Biochemist: How does a binder grip a surface where glycines leave backbone exposed and hydrophobic side chains sit among charged ones? That is the problem at this site on a tautomerase cis-CaaD-like domain-containing protein from leotiomyceta.

The target sequence is: MPLWIIYHPSNILEDDETRAKFAKDITGIYTGIGLPAFYVVVNFIKLDVRDTYVGAKTCVDTPFVRISIEHIAVTLEDSDDVYRKTSAHINDVIKKNVQPLGAEWEFHVDETERRLWMVKGLVAPPFGSEAEKQWAKQNAATPWE

The starting minibinder, 89 residues long, is: DLLYEVYEELYEKYKDRLSDEESLLAFALYTFASNYLKNQGIKSISEEEIKKLMAERAEGWRESFDNIDYDLLGDFFVELVLEYFRRKQ

Predicted starting complex, target first:
Amino acid sequence: MPLWIIYHPSNILEDDETRAKFAKDITGIYTGIGLPAFYVVVNFIKLDVRDTYVGAKTCVDTPFVRISIEHIAVTLEDSDDVYRKTSAHINDVIKKNVQPLGAEWEFHVDETERRLWMVKGLVAPPFGSEAEKQWAKQNAATPWE
Amino acid sequence: DLLYEVYEELYEKYKDRLSDEESLLAFALYTFASNYLKNQGIKSISEEEIKKLMAERAEGWRESFDNIDYDLLGDFFVELVLEYFRRKQ
């Protein structure tokens, strides 16, 4: 499951249209590689404008957005080039949605053990399997063999 | 990673013909292939099978992406997978 936890100050990213666009752009990263759309979970975590410090300084003058990303459903090749290319694509999506708001941002990606992942009480099917294709088509987790 | 090396070479060949969204999707095709070919243990694949995989990917893209040149990305994907297996042998 791609999980994005977006920590943002209360003076940006509050309106539904901005959030919906951001979540849609994020989802496209993963549906582009064939994952079911419902695998993508985006949490917007609102902080008071005074609650974020970077380098021991407040961010009241320039909003700062910090994003934690968990990848489970697919695994990257252990390669500097692949990691750099992947991070650049993710950065482009974040930049497109955050930079117009006058904010700075930072993110990181963790890769998580797939065998410790459950969806609606189910073990997720293998990547590219017929069961995963069915989950993508119906956009829902259902029992499979 | 051999598949990534092939991807990079082909991307350089195609990049001037790809939109920003199509460039994202070209990398998504690499990511799909990397995971699919490893997980399925595939040792060989016909061009017809590659085109079927591409058609399945394109079907899933229609709701998320507009104005995509599927023929161009299809050519890219076929070339990526066939060249990968040629070099692997």
């Amino acid at each position: 499951m791609p999980l994005w936890i977006i920590y943002h100050p209360s003076n940006i990213l509050e309106d539904d249209e901005t959030r919906a666009k951001f979540a849609k752009d994020i989802t496209g990263i993963y549906t582009g590689i064939g994952l079911p759309a419902f695998y993508v979970v985006v949490n917007f975590i609102k902080l008071d404008v005074r609650d974020t410090y970077v380098g021991a300084k407040t961010c009241v003058d320039t909003p700062f957005v910090r994003i934690s990303i968990e990848h489970i459903a697919v695994t990257l090749e252990d390669s500097d080039d692949v990691y750099r290319k992947t991070s650049a694509h993710i950065n482009d999506v974040i930049k497109k949605n955050v930079q117009p708001l006058g904010a700075e941002w930072e993110f990181h990606v963790d890769e998580t053990e797939r065998r410790l992942w459950m969806v609606k009480g189910l073990v997720a099917p293998p990547f590219g399997s017929e069961a995963e294709k069915q989950w993508a088509k119906q956009n829902a987790a259902t029992p499979w063999e | 990673d051999l598949l990534y090396e092939v991807y990079e070479e082909l991307y350089e060949k195609y990049k001037d013909r790809l939109s920003d969204e199509e460039s994202l999707l070209a990398f998504a095709l690499y990511t799909f292939a990397s995971n699919y070919l490893k997980n399925q243990g595939i040792k060989s694949i016909s061009e017809e099978e590659i085109k079927k995989l591409m058609a399945e990917r394109a079907e899933g893209w229609r709701e998320s992406f507009d104005n995509i040149d599927y023929d161009l990305l299809g050519d890219f994907f076929v070339e990526l997978v066939l060249e990968y297996f040629r070099r692997k042998q």

Structural biologist: Every structure and outcome here is computed, with nothing measured experimentally. Each candidate is an edit of the best design so far, the reference, and is compared with it.

Biochemist: Would you expect F to T at position 65 to destabilise the binder–target complex?

Structural biologist: Yes, the complex is predicted to be greatly destabilised. The binder's F65 lies in a loop and rests against target G28 and G32. With threonine, no reliable binding arrangement emerges. Glycines leave a flat patch on a helix, which a broad ring probably covers much better than a short, branched side chain. F65 stays.

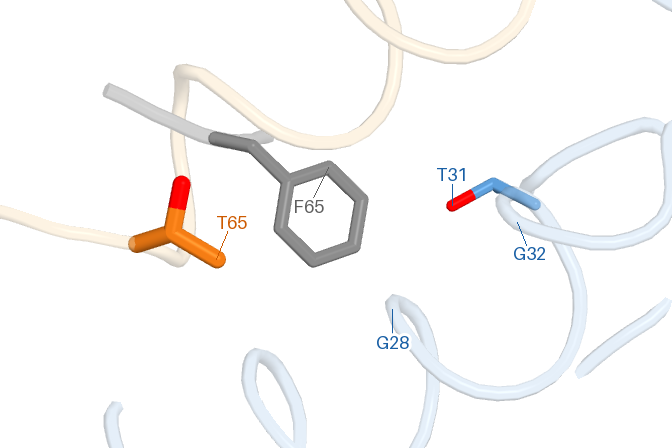
F to T at position 65 near target G28, T31 and G32, with the old side chain gray, the new one orange and target residues blue. These views use one predicted model apiece and draw its polar contacts as dashes; some don't hold up in repeat predictions, and the text doesn't count them.

Biochemist: Does R to M at position 57 hurt binding?

Structural biologist: No, it is predicted to help. In the binder's third helix, R57 lies against target G34, whereas methionine only grazes I33 and G34. Such light contact doesn't explain the gain by itself, though an uncharged, flexible chain may suit the hydrophobic surroundings of target I33 better. This candidate becomes the reference.

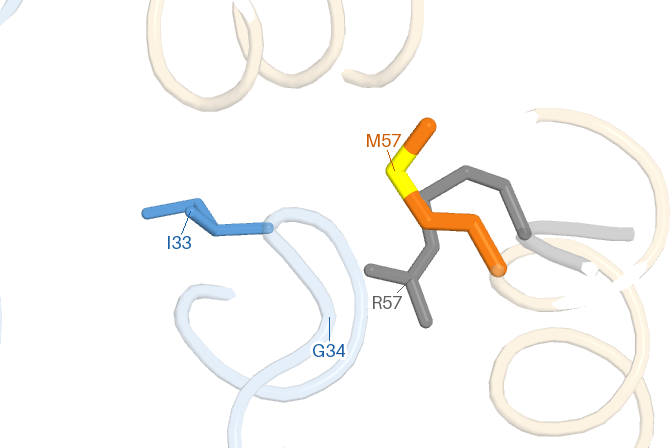
R to M at position 57, with target I33 and G34.

Biochemist: Compare the candidate carrying F to Y at position 32 with the reference: which binds more tightly?

Structural biologist: The reference does, by a wide predicted margin. The binder's F32, in the second helix, meets target F127, and the tyrosine version cannot be placed on the target with confidence. Tyrosine adds only a hydroxyl, so I infer that this hydrophobic spot lacks either the room or a hydrogen-bonding partner for it.

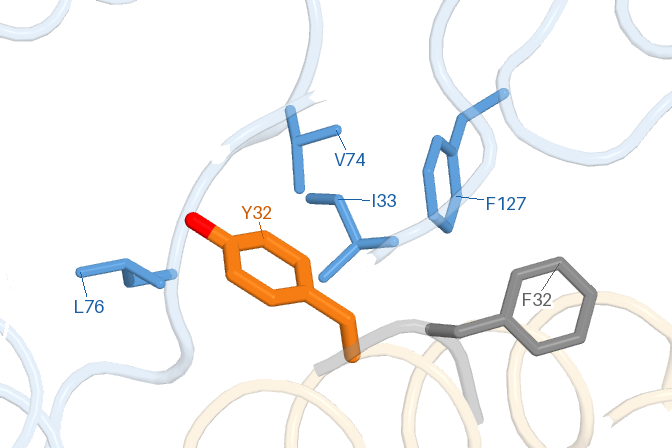
F to Y at position 32, with target I33, V74, L76 and F127.

Biochemist: Quick question: does F to I at position 32 improve binding?

Structural biologist: No, predicted binding is worse. Isoleucine touches target I33 instead of F127. Elsewhere, binder N35 loses its contact with target V74 and its hydrogen bond to the T75 backbone, and binder D1 comes away from target E77. Hydrophobicity alone seems insufficient, and the ring's shape may help seat the helix. The reference keeps F32.

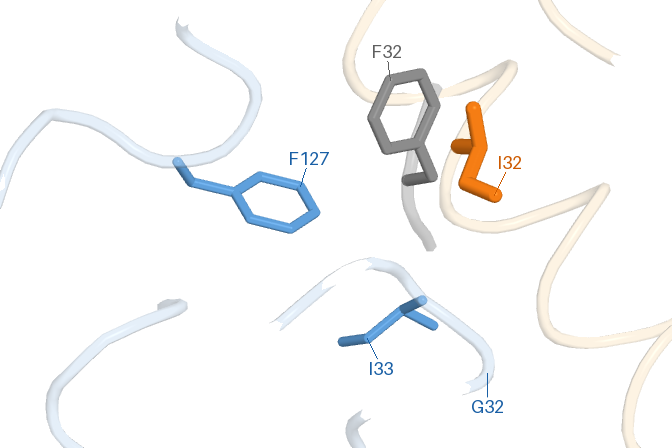
F to I at position 32, with target G32, I33 and F127.

Biochemist: Would you expect Y to I at position 4 to destabilise the complex?

Structural biologist: Yes, severely, according to the prediction. Y4, in the binder's first helix, lies across target D81 and V82, and isoleucine leaves the binding arrangement uncertain. Tyrosine offers a hydrophobic face and a polar tip, plausibly a good match for a valine beside an aspartate. Isoleucine has less reach and no polar group, and it isn't kept.

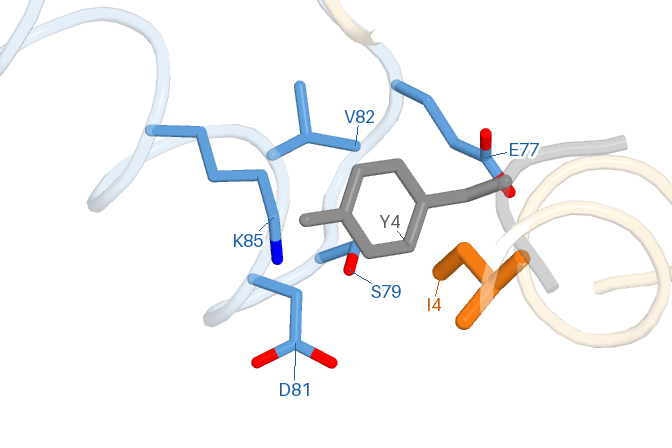
Y to I at position 4, with target E77, S79, D81, V82 and K85.

Biochemist: Does M to E at position 57 hurt binding?

Structural biologist: Yes, it is predicted to hurt badly. Methionine's light touch on target I33 and G34 gives way to a complex with no dependable geometry. Burying a carboxylate beside a hydrophobic side chain and backbone carbonyls is costly, which may be the trouble here. Methionine fares better than both positive arginine and negative glutamate, and it stays.

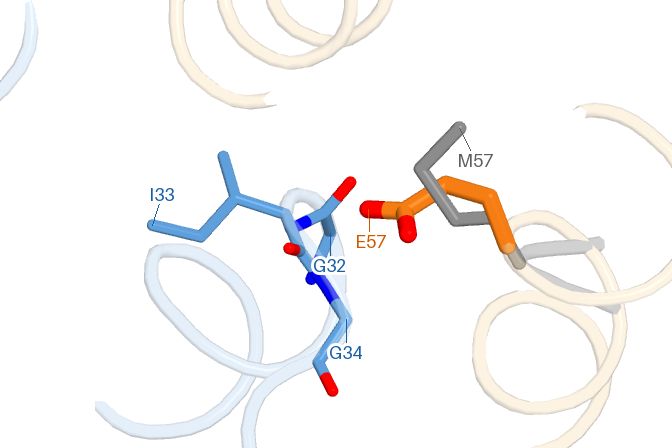
M to E at position 57, with target G32, I33 and G34.

Biochemist: Which binds more tightly, the candidate with F to L at position 27 or the reference?

Structural biologist: The reference is predicted to bind far more tightly. From the binder's second helix, F27 spans K85, T86 and H89 on a target helix. The leucine candidate finds no convincing fit. Leucine is still hydrophobic, but it probably cannot cover neighbouring helical turns as the larger, flat ring does.

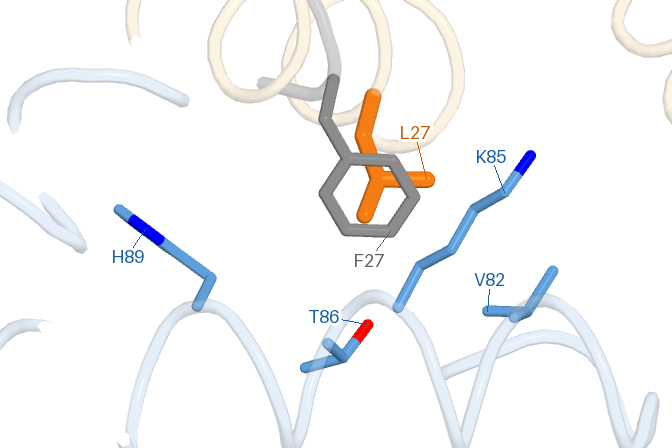
F to L at position 27, with target V82, K85, T86 and H89.

Biochemist: Does D to G at position 1 make the binder bind better?

Structural biologist: No, predicted binding is much worse. D1, in the loop at the binder's amino terminus, touches target E77 despite their like charges. Glycine should relieve that repulsion, yet it yields no trustworthy complex. The contacts don't explain this well. Aspartate often stabilises the start of a helix, but that role is only a guess here. D1 is retained.

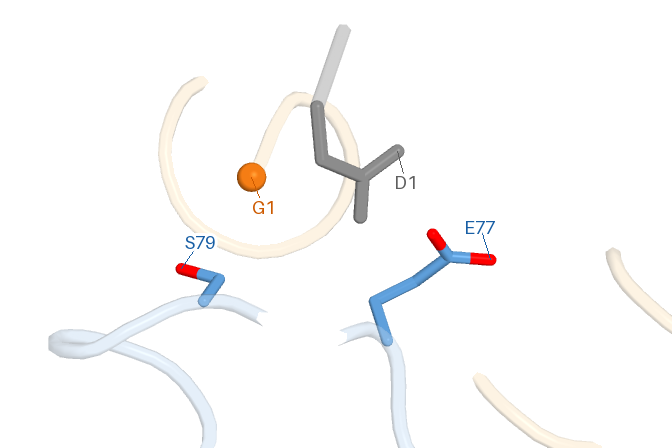
D to G at position 1, with the candidate laid onto the reference's pose beside target E77 and S79.

Biochemist: Would you expect M to W at position 57 to destabilise the complex?

Structural biologist: Yes, a large loss of stability is predicted. Methionine just brushes target I33 and G34, and with tryptophan the binder's placement becomes unreliable. Being uncharged is apparently not enough at this position. A rigid double ring may be too bulky for a space that a slender chain can adapt to, so M57 remains.

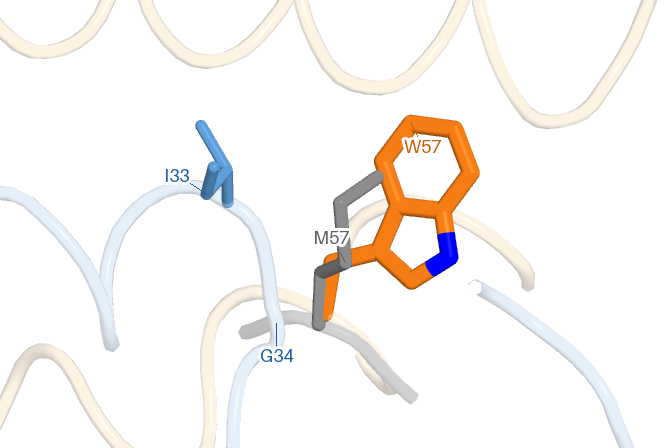
M to W at position 57, with target I33 and G34.

Biochemist: Does Y to D at position 7 hurt binding?

Structural biologist: Yes, computed binding suffers greatly. Y7, in the binder's first helix, leans on target K85. Aspartate could in principle pair with that lysine, but no well-defined complex results. Lysine also has a long hydrocarbon stem, and laying a ring along it may be worth more than offering an opposite charge on a short side chain. Y7 stays.

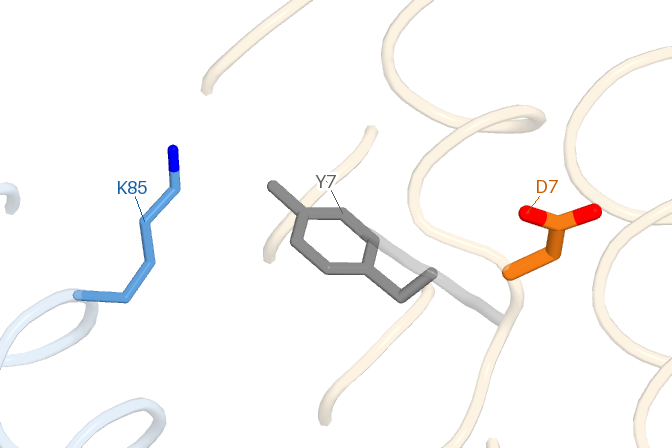
Y to D at position 7, with the candidate laid onto the reference's pose beside target K85.

Biochemist: Compare L to N at position 24 with the reference: which binds more tightly?

Structural biologist: The reference does, and the predicted gap is large. L24, in the binder's second helix, sits against target H89, while the asparagine candidate has no clear way of docking. The side chains are similar in size, so polarity is the likelier problem: an amide would give up water here, perhaps without gaining hydrogen bonds in return.

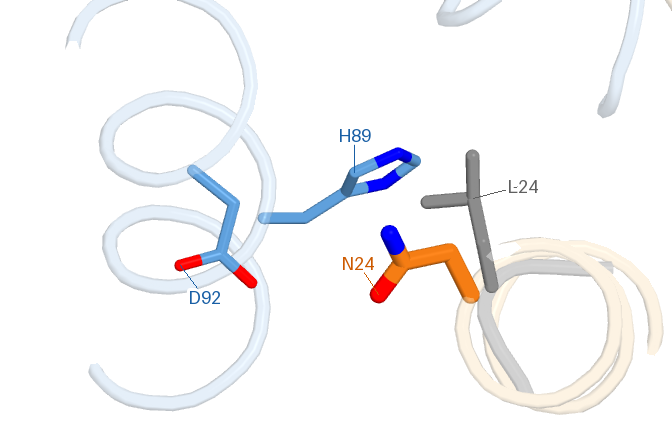
L to N at position 24, with target H89 and D92.

Biochemist: Quick question: does S to W at position 64 improve binding?

Structural biologist: Yes, predicted binding goes up greatly. S64, in the binder's third helix, hydrogen-bonds to target T31. Tryptophan gives up that bond and spreads over target K24, T27, T31 and A37, while binder M57 settles against target I33. The indole probably buries methyl groups and a lysine stem that serine leaves uncovered. This candidate, carrying M57 and W64, becomes the reference.

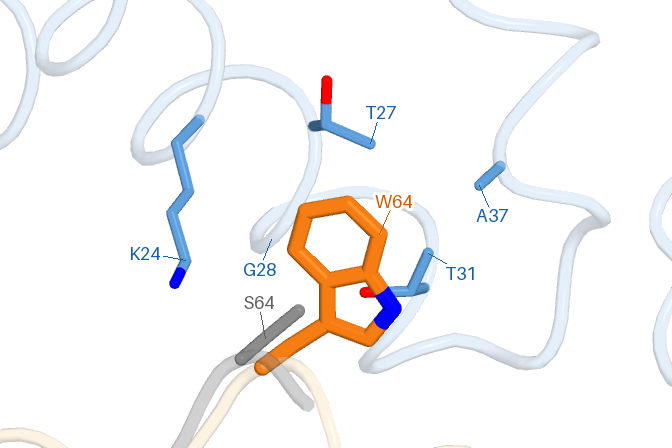
S to W at position 64, with target K24, T27, G28, T31 and A37.

Biochemist: Would you expect W to H at position 64 to destabilise the complex?

Structural biologist: Yes, the modelled complex is less stable. Histidine hydrogen-bonds to the backbone of target K24 and contacts T27, G28 and T31, but no longer reaches A37. Binder F32 also gains contact with target I33, and binder M57 with target G34. These additions apparently cannot make up for the indole's larger nonpolar surface, so W64 is kept.

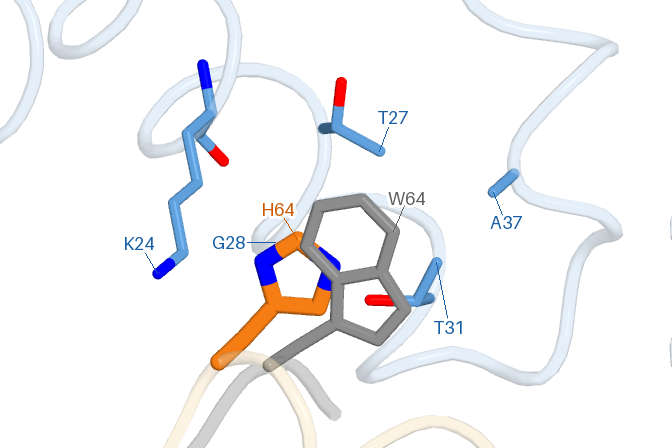
W to H at position 64, with target K24, T27, G28, T31 and A37.

Biochemist: Does N to S at position 39 hurt binding?

Structural biologist: No, the prediction is that it helps. N39, in the binder's second helix, hardly reaches F127 in a target loop. Serine nestles against that residue and hydrogen-bonds to its backbone, although binder L25 loses contact with target G32. The shorter side chain may allow a closer approach with good bonding geometry. S39 joins M57 and W64 in the reference.

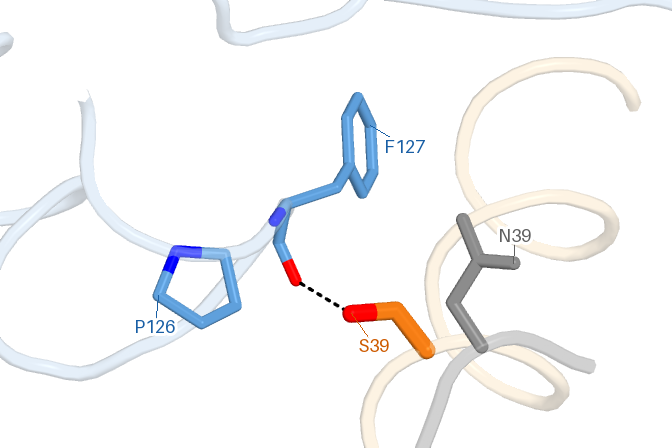
N to S at position 39, with target P126 and F127.

Biochemist: Between the candidate with Y to L at position 30 and the reference, which binds more tightly?

Structural biologist: The reference is expected to bind much more tightly. Y30, in the binder's second helix, rests on target V82, whereas leucine makes no consistent contact with the target. Binder N35 also loses a hydrogen bond to target T75. Leucine seems too short to bridge the gap, and losing that support may loosen the interface nearby.

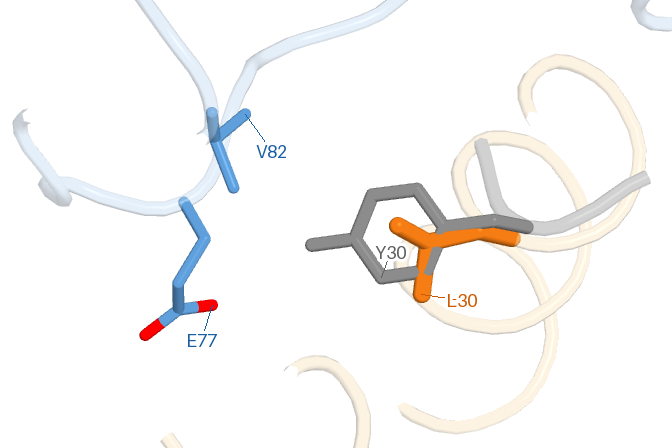
Y to L at position 30, with target E77 and V82.

Biochemist: Does F to Q at position 65 make the binder bind better?

Structural biologist: No, it is predicted to bind worse. In this binder loop, glutamine trades the ring's contact with target G28 and G32 for a hydrogen bond to the G28 backbone. Binder W61 also gains a bond to the backbone of target T31. As with threonine, a polar side chain seems a poor substitute for a ring over these glycines. F65 stays.

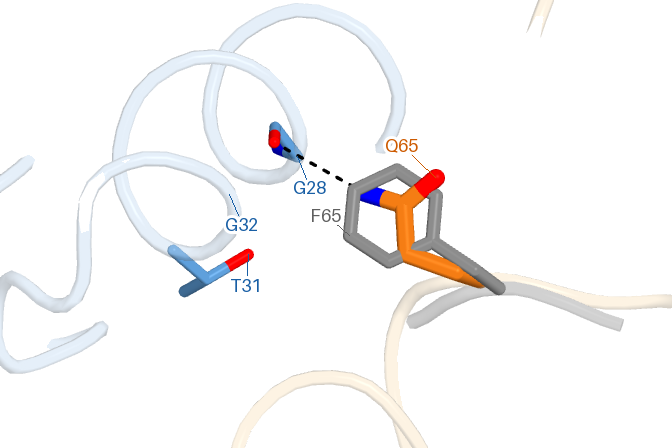
F to Q at position 65, with target G28, T31 and G32.

Biochemist: Which design comes out best overall?

Structural biologist: The one combining R to M at position 57, S to W at position 64 and N to S at position 39. It is predicted to bind far better than the starting design, and its interface is modelled with confidence.

Its sequence is: DLLYEVYEELYEKYKDRLSDEESLLAFALYTFASNYLKSQGIKSISEEEIKKLMAEMAEGWREWFDNIDYDLLGDFFVELVLEYFRRKQ

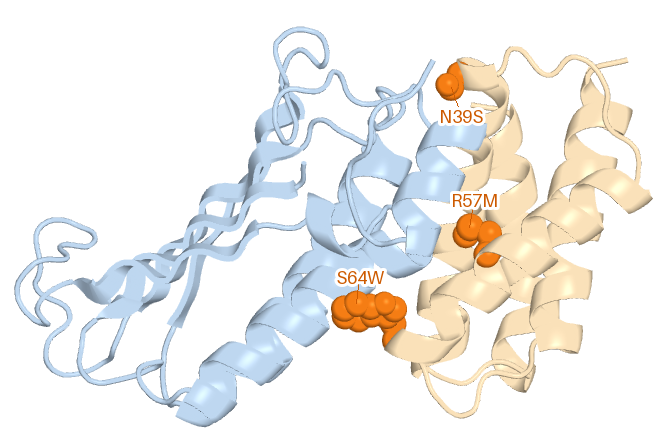
The whole final complex, with the target pale blue, the binder pale orange and the side chains that differ from the start as orange spheres.

Biochemist: So what does this target want from a binder?

Structural biologist: The predictions favor broad, mostly aromatic coverage of its helices. On one side, binder W64 covers target K24, T27, T31 and A37, and binder F65 lies over target G28 and G32. On the other, binder Y4, Y7, F27 and Y30, with nonpolar L24, cover the target helix from D81 to H89. Beside target F127, they favor phenylalanine at binder position 32 and a small hydrogen-bonding serine at 39. Beside target I33 and G34, they favor slender, uncharged methionine at 57.

The modelled interface also has hydrogen bonds from binder N35, Q40 and W61 to target T75, F127 and G32 respectively, and salt bridges from binder K38 and E56 to target E77 and K133, though no candidate tests their worth directly.

The predictions argue against replacing the interface rings with smaller side chains, adding a hydroxyl to binder F32, making position 24 polar, putting charge or great bulk at 57, or swapping binder D1 for glycine. They favor a new hydrogen bond when it comes with closer packing, as at binder position 39, but not when it costs a broad ring contact, as at 64 and 65.